# Mutations in a nanobody modeled against a Pasteurellaceae R3H domain-containing protein

The starting design was a 123-residue nanobody (VHH), seated against a mostly helical site on an R3H domain-containing protein from Pasteurellaceae. All structures were computed, and every effect on binding is a prediction drawn from them rather than a measurement.

Target sequence: MNKALSVMTELSRLPISTQRRFIHEIAREFSQGKIPLHSSILPRYDELNHNEKRTFYFVLMEHMEKDDVGRSLIK

Starting nanobody: QVQLQESGGGLVQAGGSLRLSCAASERLSSIDDVGWFRQAPGREREFLAQIKIRDGSTYYAESVKDRTTISRDNAKNTVYLEMNNLNADDTGIYFCAALVRRPDRGGINVAYWGQGTQVTVSS

Here is the predicted structure of the unmutated complex.
Amino acid sequence: MNKALSVMTELSRLPISTQRRFIHEIAREFSQGKIPLHSSILPRYDELNHNEKRTFYFVLMEHMEKDDVGRSLIK
Amino acid sequence: QVQLQESGGGLVQAGGSLRLSCAASERLSSIDDVGWFRQAPGREREFLAQIKIRDGSTYYAESVKDRTTISRDNAKNTVYLEMNNLNADDTGIYFCAALVRRPDRGGINVAYWGQGTQVTVSS
């Protein structure tokens, strides 16, 4: 089972404005070269280890480019 | 859009080494980071290593840190993964991925993935 995919599924079930807040929260730290350790918005993110968080970020950012819903979350 | 092409996979004997290449369709200077991942059948995609292109800083998954090196060659628009002392657990499809900052996306990175290259470790 793909843990990163499971966390992404939970994210997709949140209200769009909450999804947008989460994306901007984690993107800020990743753009600074850091791995965000915690999210008050999506607690399941905390269950991922450091490597899984990196996988999650790369997979999530692919969706932000690849599909219409993902693109709407980053403006 | 950045296109990535992995190469260098194939059959390797246990105890041997691999050197994979990730060639980018654009200059590496337009890419923030490149990461290497792998996926064994029925398993989730696993992070191995990441390099920040601007300053060359690197991060490695602890499980492979002692035998893995990520590097770049800006002149060839290519990022490399070297891994030594291979064993059967290293068998899988190896992917590179690039994080590219998109000013038209509020300055947030988006990710592009290569199609993968198969590495098979025989005993």

Residues are numbered sequentially along each chain, not by an antibody scheme. Binder residues Phe37, Gln50, Ala97, Leu99, Ala111 and Trp113 surrounded target Phe58. Binder Phe47, Gln50 and Tyr59 met target Arg54, and framework Glu44 reached the target's N-terminus. In CDR3, Ile108 lay against target His24, Ala27 and Ile74, while Arg102 and Arg105 formed salt bridges with target Glu65.

Each trial mutated the template, meaning the best binder up to that point, and was compared with it.

## Trial 1

The mutation p.Asn109Glu replaced a CDR3 residue that grazed target Ser31, Tyr57 and Met61. With it, affinity was predicted to fall sharply. No reliable binding mode emerged, perhaps because a carboxylate is costly to desolvate beside a largely nonpolar surface. The template was kept.

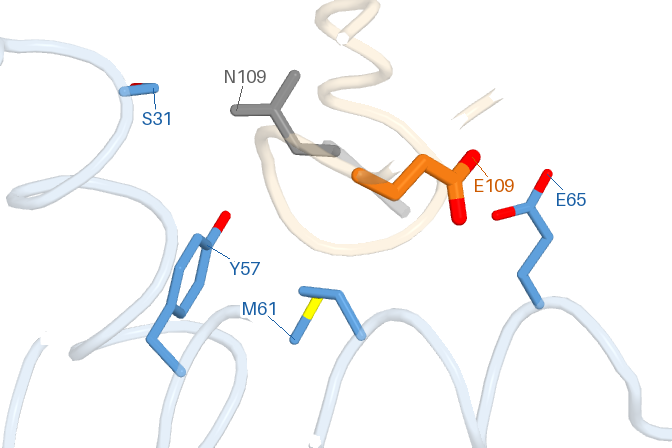
The p.Asn109Glu site with target Ser31, Tyr57, Met61 and Glu65; close-ups show the old side chain in gray, the new one in orange and target residues in blue. Only one of the repeated predictions is pictured each time, with dashes for its possible hydrogen bonds; a bond that most other predictions lack is treated as absent in the text.

## Trial 2

This trial combined p.Ala97Tyr, p.Leu99Tyr and p.Arg105Gln in CDR3. Ala97 had contacted target Phe58, and Leu99 both Tyr57 and Phe58. Arg105 had paired with target Glu65 while lying against Ile74 and the like-charged Arg71. The substitutions greatly reduced predicted affinity and were dropped. The complex could not be modeled dependably; two added rings may have crowded target Phe58, although neither was tested alone.

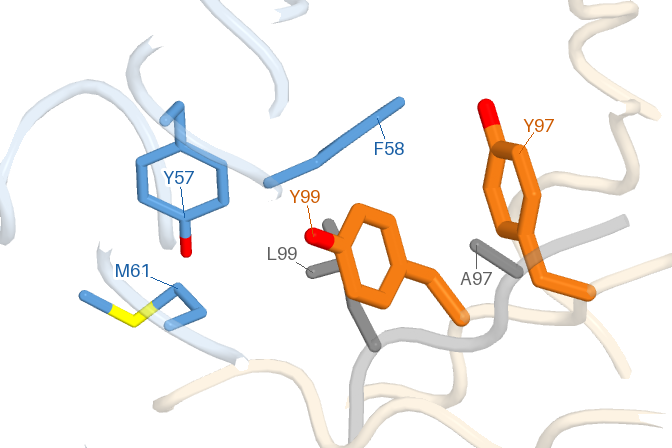
Mutations p.Leu99Tyr and p.Ala97Tyr with target Tyr57, Phe58 and Met61.

## Trial 3

Mutations p.Arg102Glu, p.Arg105Ser and p.Tyr112Phe altered CDR3 residues that all engaged target Glu65, the arginines through salt bridges and the tyrosine through a hydrogen bond. Judged against the template, the variant's modeled hold was far looser, and it was discarded. Its placement was uncertain. Removing these polar partners together, while introducing a negative charge, may have left the acidic side chain poorly accommodated.

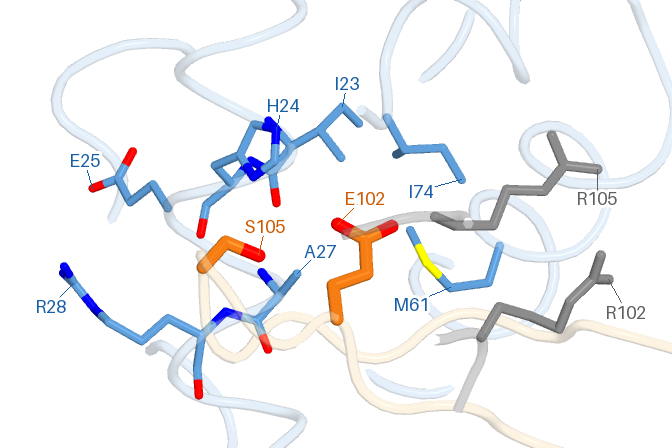
Mutations p.Arg105Ser and p.Arg102Glu laid onto the template's pose, near target His24, Glu25, Arg28 and Ile74.

## Trial 4

Here p.Ala97Met, p.Arg102Gly and p.Ala111Ser were introduced. Both alanines had touched target Phe58; Ala111 also met Glu62 and shared a backbone hydrogen bond with Met61. Arg102 had paired with target Glu65. Incorporating the set was expected to reduce affinity severely, so the template stood. No trustworthy complex resulted. Added bulk, a buried hydroxyl or a more flexible loop could each have contributed.

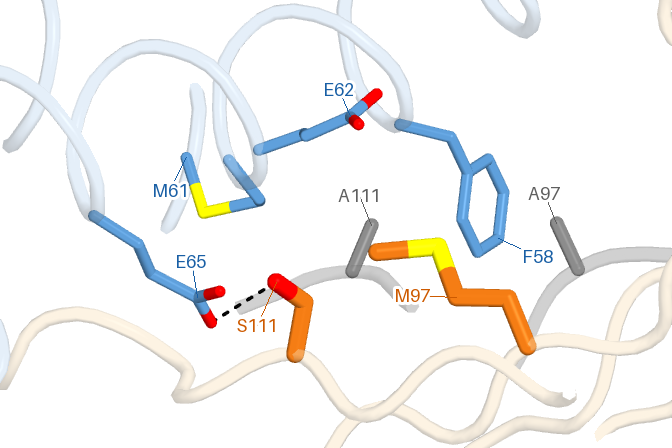
Mutations p.Ala111Ser and p.Ala97Met with target Phe58, Met61, Glu62 and Glu65.

## Trial 5

The mutation p.Ile108Leu changed the CDR3 side chain resting on target His24, Ala27 and Ile74. In the modeled complex it was a strongly affinity-reducing change and was not retained. The binder's position became ill-defined. Leucine matches isoleucine in size but branches farther from the backbone, suggesting that shape mattered here beyond hydrophobicity.

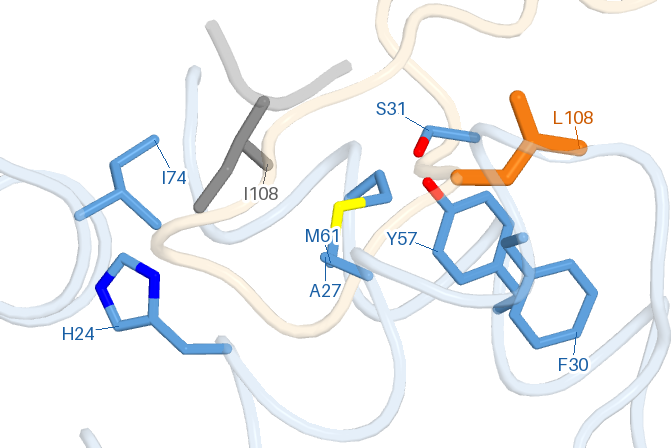
The p.Ile108Leu variant laid onto the template's pose, near target His24, Ala27, Met61 and Ile74.

## Trial 6

This trial combined p.Arg105Ser, p.Asn109Pro and p.Val110Thr. Arg105 had bridged to target Glu65 close to Arg71, Asn109 had skimmed Ser31, Tyr57 and Met61, and Val110 had rested on Met64 and Glu65. With these mutations, affinity was predicted to increase, and the variant became the template.

Pro109 now sat against target Met61, while Ser105 only brushed Lys66 and Thr110 only brushed Met61. Binder Ile108 gained target Ile23 and lost Ala27, Trp113 gained a hydrogen bond to Glu62, and Arg102 lost its salt bridge. Proline may have stiffened the loop, and serine may have relieved repulsion from target Arg71, but their contributions were not separated. Neither salt bridge to target Glu65 appeared essential.

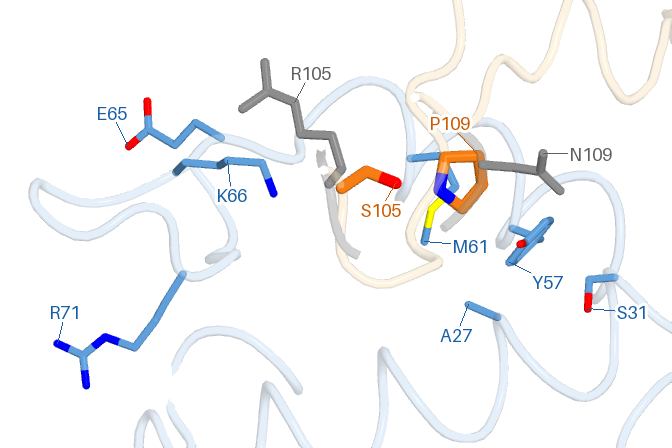
Mutations p.Asn109Pro and p.Arg105Ser with target Tyr57, Met61, Glu65, Lys66 and Arg71.

## Trial 7

Mutations p.Val34Met, p.Lys52Ser and p.Ala111Leu spanned the three CDRs. Val34 had made no persistent contact, Lys52 had hydrogen-bonded to the backbone of target Ser31, and Ala111 had fitted against Phe58, Met61 and Glu62. The substitutions markedly reduced computed affinity and were set aside.

The binder adopted a different pose, with Met34 grazing target Phe58 and Ser52 hydrogen-bonding to Arg54. Leu111 added contact with target Glu65 but lacked the backbone bond to Met61, possibly because its bulk held the main chains apart.

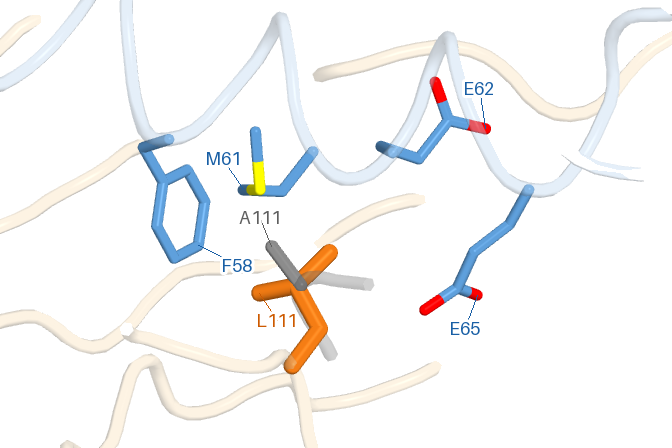
Mutation p.Ala111Leu with target Phe58, Met61, Glu62 and Glu65.

## Trial 8

The mutation p.Tyr59Asn replaced a CDR2 ring lying against target Arg54. Relative to the template, the predicted hold was neither appreciably firmer nor looser, and tyrosine was kept. Asn59 maintained the contact and added a hydrogen bond to the same arginine, which plausibly offset the lost aromatic surface.

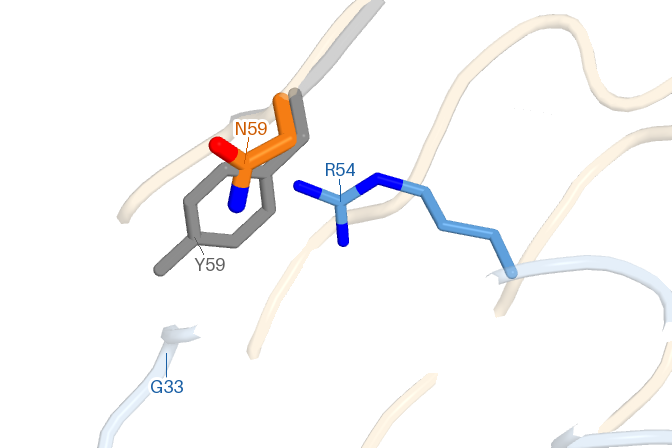
Mutation p.Tyr59Asn with target Gly33 and Arg54.

## Trial 9

Here p.Leu99Phe, p.Ile108Thr and p.Pro109Ile were combined. Leu99 had contacted target Tyr57, Phe58 and Met61, Ile108 had met Ile23 and His24, and Pro109 had adjoined Met61. Incorporating them was expected to cut affinity heavily, leaving the template in place. No convincing arrangement was found. The set enlarged one nonpolar contact, made another polar and removed a backbone restraint, any of which might have been responsible.

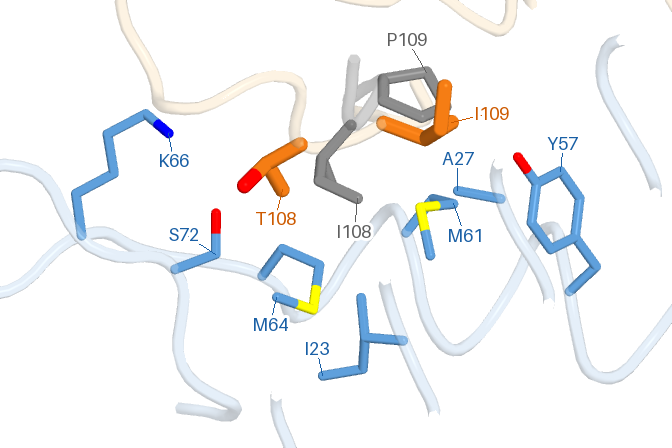
Mutations p.Ile108Thr and p.Pro109Ile laid onto the template's pose, near target Ile23, Tyr57, Met61 and Met64.

## Trial 10

Mutations p.Gly35Tyr in CDR1 and p.Arg101Tyr and p.Gly106Tyr in CDR3 replaced residues in light contact with target Phe58, Ser31 and His24, respectively. For the modeled complex this was a strongly affinity-reducing combination, and it was abandoned. The binding mode was unresolved. The glycines may have occupied places too tight for rings, or supplied backbone conformations that tyrosine disfavors.

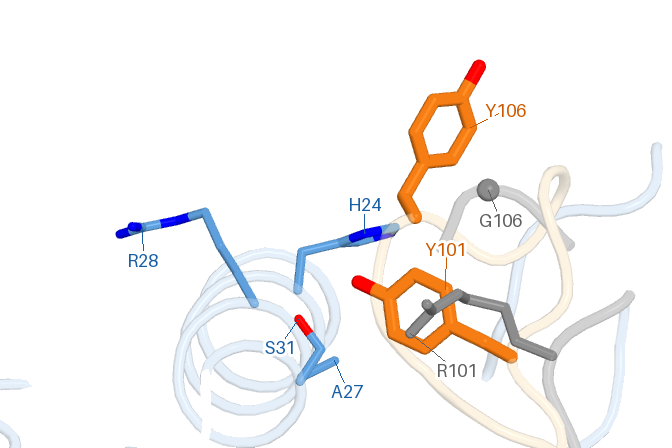
Mutations p.Arg101Tyr and p.Gly106Tyr laid onto the template's pose, near target His24, Ala27, Arg28 and Ser31.

## Trial 11

This trial introduced p.Gly35Val, p.Leu99Trp and p.Ala111Ile. All three original residues had bordered target Phe58, Gly35 only faintly, and Leu99 and Ala111 had also touched Met61. With these mutations, affinity was predicted to drop steeply, so none was kept. The binder could not be placed with confidence. Enlarging three neighbors of one target ring probably overfilled the site.

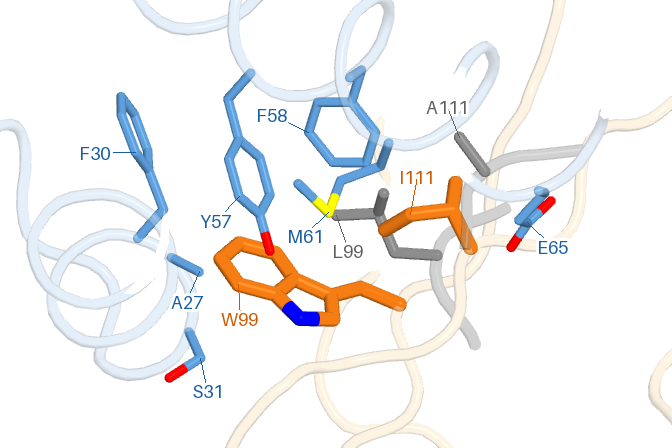
Mutations p.Leu99Trp and p.Ala111Ile with target Phe30, Tyr57, Phe58 and Met61.

## Trial 12

Mutations p.Arg101Glu, p.Ile108Leu and p.Pro109Leu were made together. Arg101 had skirted target Ser31, Ile108 had contacted Ile23 and His24, and Pro109 had rested on Met61. The substitutions substantially reduced predicted affinity and were not carried forward.

Glu101 made no lasting contact, Leu108 met target His24, Ala27 and Ile74, and Leu109 shifted to Tyr57. Binder Arg102 regained its salt bridge to target Glu65 and touched Ile74, but Ala111 lost its backbone bond to Met61. The loop seemed to have settled less favorably, consistent with the earlier result for Leu108 alone.

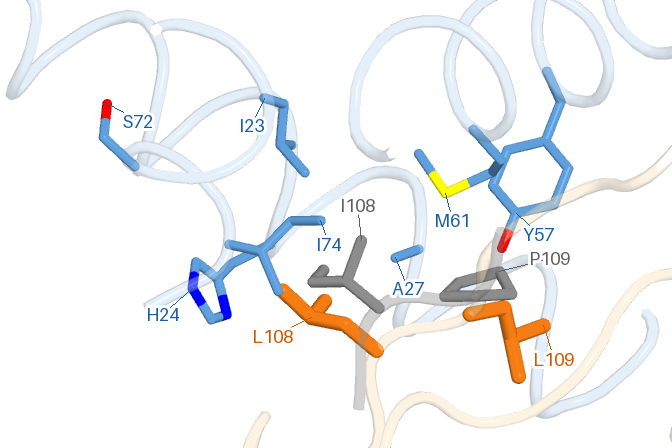
Mutations p.Ile108Leu and p.Pro109Leu with target Ile23, His24, Ala27, Tyr57, Met61 and Ile74.

## Trial 13

Here p.Tyr59Leu, p.Ser105Leu and p.Ala111Gly were combined. Tyr59 had lain on target Arg54, Ser105 had brushed Lys66, and Ala111 had nestled among Phe58, Met61 and Glu62. Judged against the template, the modeled hold was looser, and the variant was passed over.

Leu59 still touched target Arg54, Leu105 reached Ile74, and binder Arg102 again paired with Glu65. Gly111 preserved the backbone bond to target Met61 but lost the alanine's packing. The missing methyl group was a plausible, though unisolated, cause.

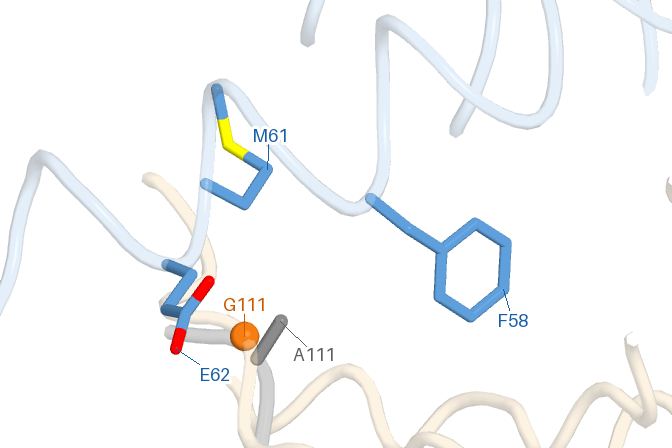
Mutation p.Ala111Gly with target Phe58, Met61 and Glu62.

## Trial 14

The mutation p.Ala97Ile changed a residue at the base of CDR3 that abutted target Phe58. Incorporating it was expected to reduce affinity drastically, and alanine was retained. No credible complex formed in the model. Together with the variants carrying tyrosine or methionine here, this single change suggested room for little more than a methyl group.

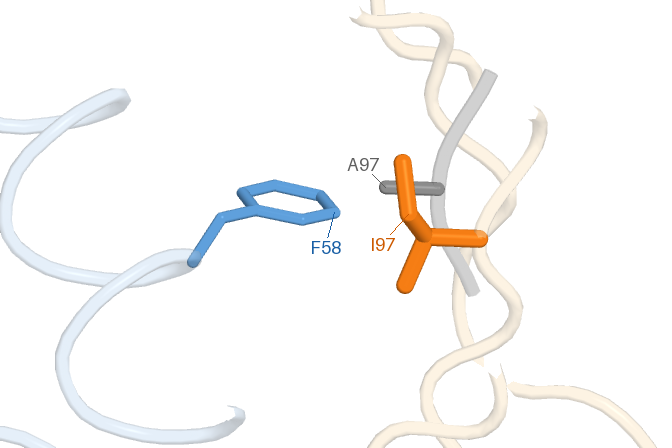
Mutation p.Ala97Ile with target Phe58.

## Trial 15

This trial combined p.Ser105Gln, p.Gly106Phe and p.Ala111Ile. Ser105 and Gly106 had made marginal contact with target Lys66 and His24, respectively, whereas Ala111 had sat directly against Phe58, Met61 and Glu62. The combination was strongly affinity-reducing in the model and was discarded. The binder's orientation remained doubtful. Crowding at position 111 would fit the other enlargements there, although losing Gly106 may also have mattered.

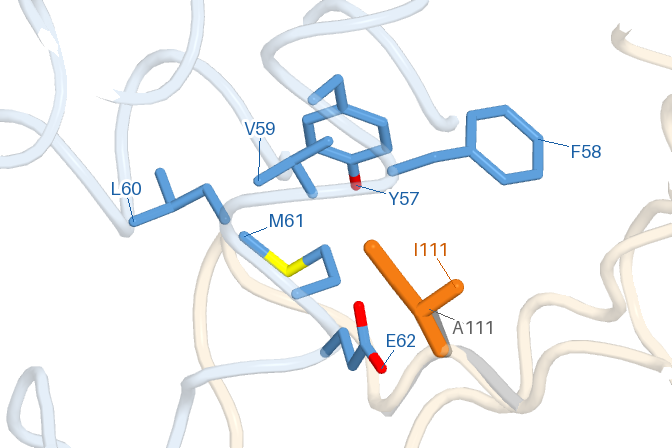
The p.Ala111Ile site, with the variant laid onto the template's pose, near target Tyr57, Phe58, Met61 and Glu62.

## Trial 16

The mutation p.Leu99Pro replaced the side chain spanning target Tyr57, Phe58 and Met61. With proline there, affinity was predicted to decline sharply, so leucine stayed. The models gave no dependable fit. Proline has less reach and no backbone NH, so it may have both emptied the contact and distorted the start of CDR3.

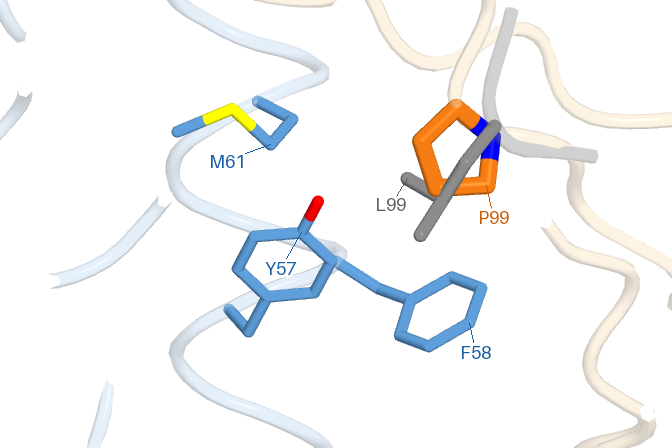
Mutation p.Leu99Pro with target Tyr57, Phe58 and Met61.

## Trial 17

Mutations p.Leu99Tyr, p.Ile108Val and p.Thr110Ser were introduced together. Leu99 had contacted target Tyr57, Phe58 and Met61, Ile108 had met Ile23 and His24, and Thr110 had grazed Met61. The substitutions greatly reduced computed affinity, and the template was unchanged. No well-defined complex was obtained. Tyr99 was a likely contributor, since every variant with an aromatic residue there had fared similarly.

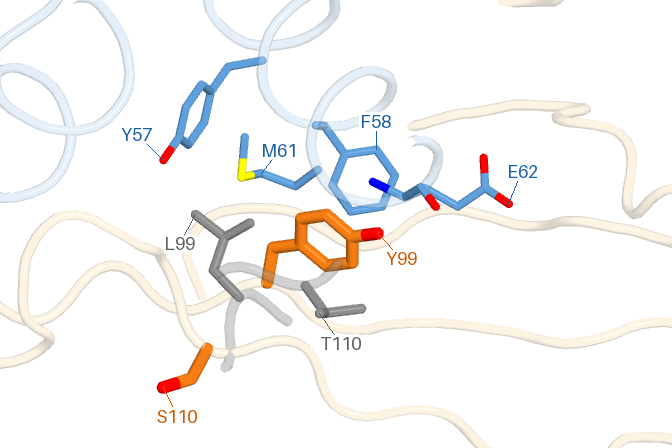
Mutations p.Leu99Tyr and p.Thr110Ser with target Tyr57, Phe58, Met61 and Glu62.

## Trial 18

The mutation p.Ile108Val alone shortened the side chain touching target Ile23 and His24. Against the template, the variant's predicted hold was firmer, and it was adopted. Val108 kept those contacts and added target Met61 and Met64. A smaller, still β-branched and nonpolar side chain may have let the loop sit closer. The result also suggested that the accompanying mutations had caused the loss in trial 17.

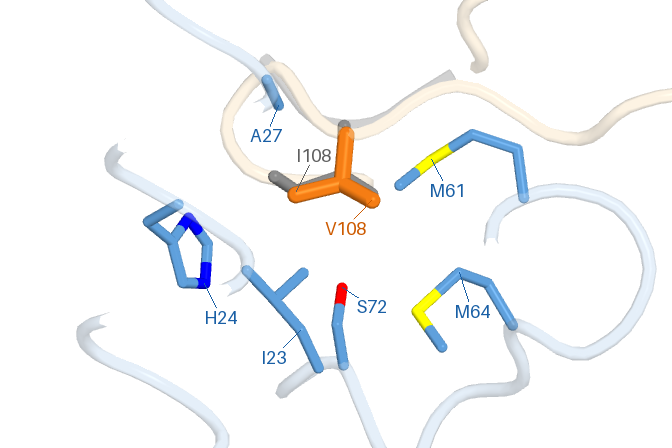
Mutation p.Ile108Val with target Ile23, His24, Ala27, Met61 and Met64.

## Final design and the target's preferences

The best design carried p.Arg105Ser, p.Ile108Val, p.Asn109Pro and p.Val110Thr. It was predicted to bind more tightly than the starting nanobody, with a confidently modeled interface.

Final nanobody: QVQLQESGGGLVQAGGSLRLSCAASERLSSIDDVGWFRQAPGREREFLAQIKIRDGSTYYAESVKDRTTISRDNAKNTVYLEMNNLNADDTGIYFCAALVRRPDSGGVPTAYWGQGTQVTVSS

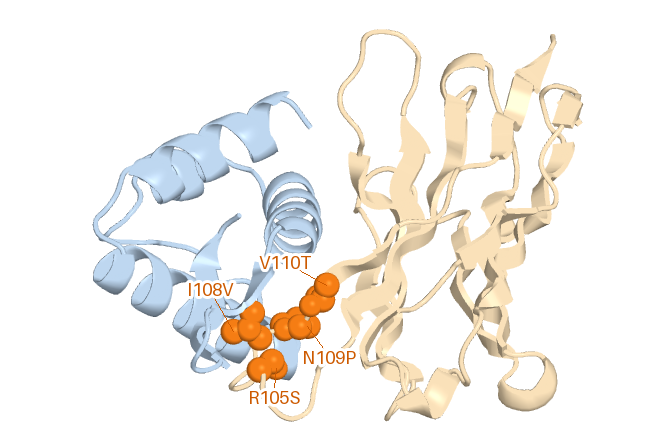
The final complex, with the target in pale blue, the binder in pale orange and side chains differing from the start as orange spheres.

The predictions favored a close nonpolar fit around target Phe58 and Met61. On the binder, this meant alanine at 97, leucine at 99, and alanine at 111 with its backbone bond to target Met61, flanked by Phe37 and Trp113, which were never varied. Toward target Ile23, His24 and Met64, they favored a compact β-branched hydrophobe at 108, with valine ahead of isoleucine and leucine disfavored. Pro109, Ser105 and Thr110 were supported only as a group.

At the periphery, binder position 59 accepted tyrosine or asparagine against target Arg54. Hydrogen bonds from binder Glu44 to the target's N-terminal backbone, Gln50 to Arg54, Lys52 to the Ser31 backbone and Trp113 to Glu62 were present but not tested individually. Salt bridges to target Glu65 appeared dispensable.

The models argued against added bulk at binder position 97, proline at 99 and glutamate at 109. On weaker evidence from combined mutations, they also disfavored aromatics at 99, larger or smaller residues at 111, and replacement of Gly35 or Gly106.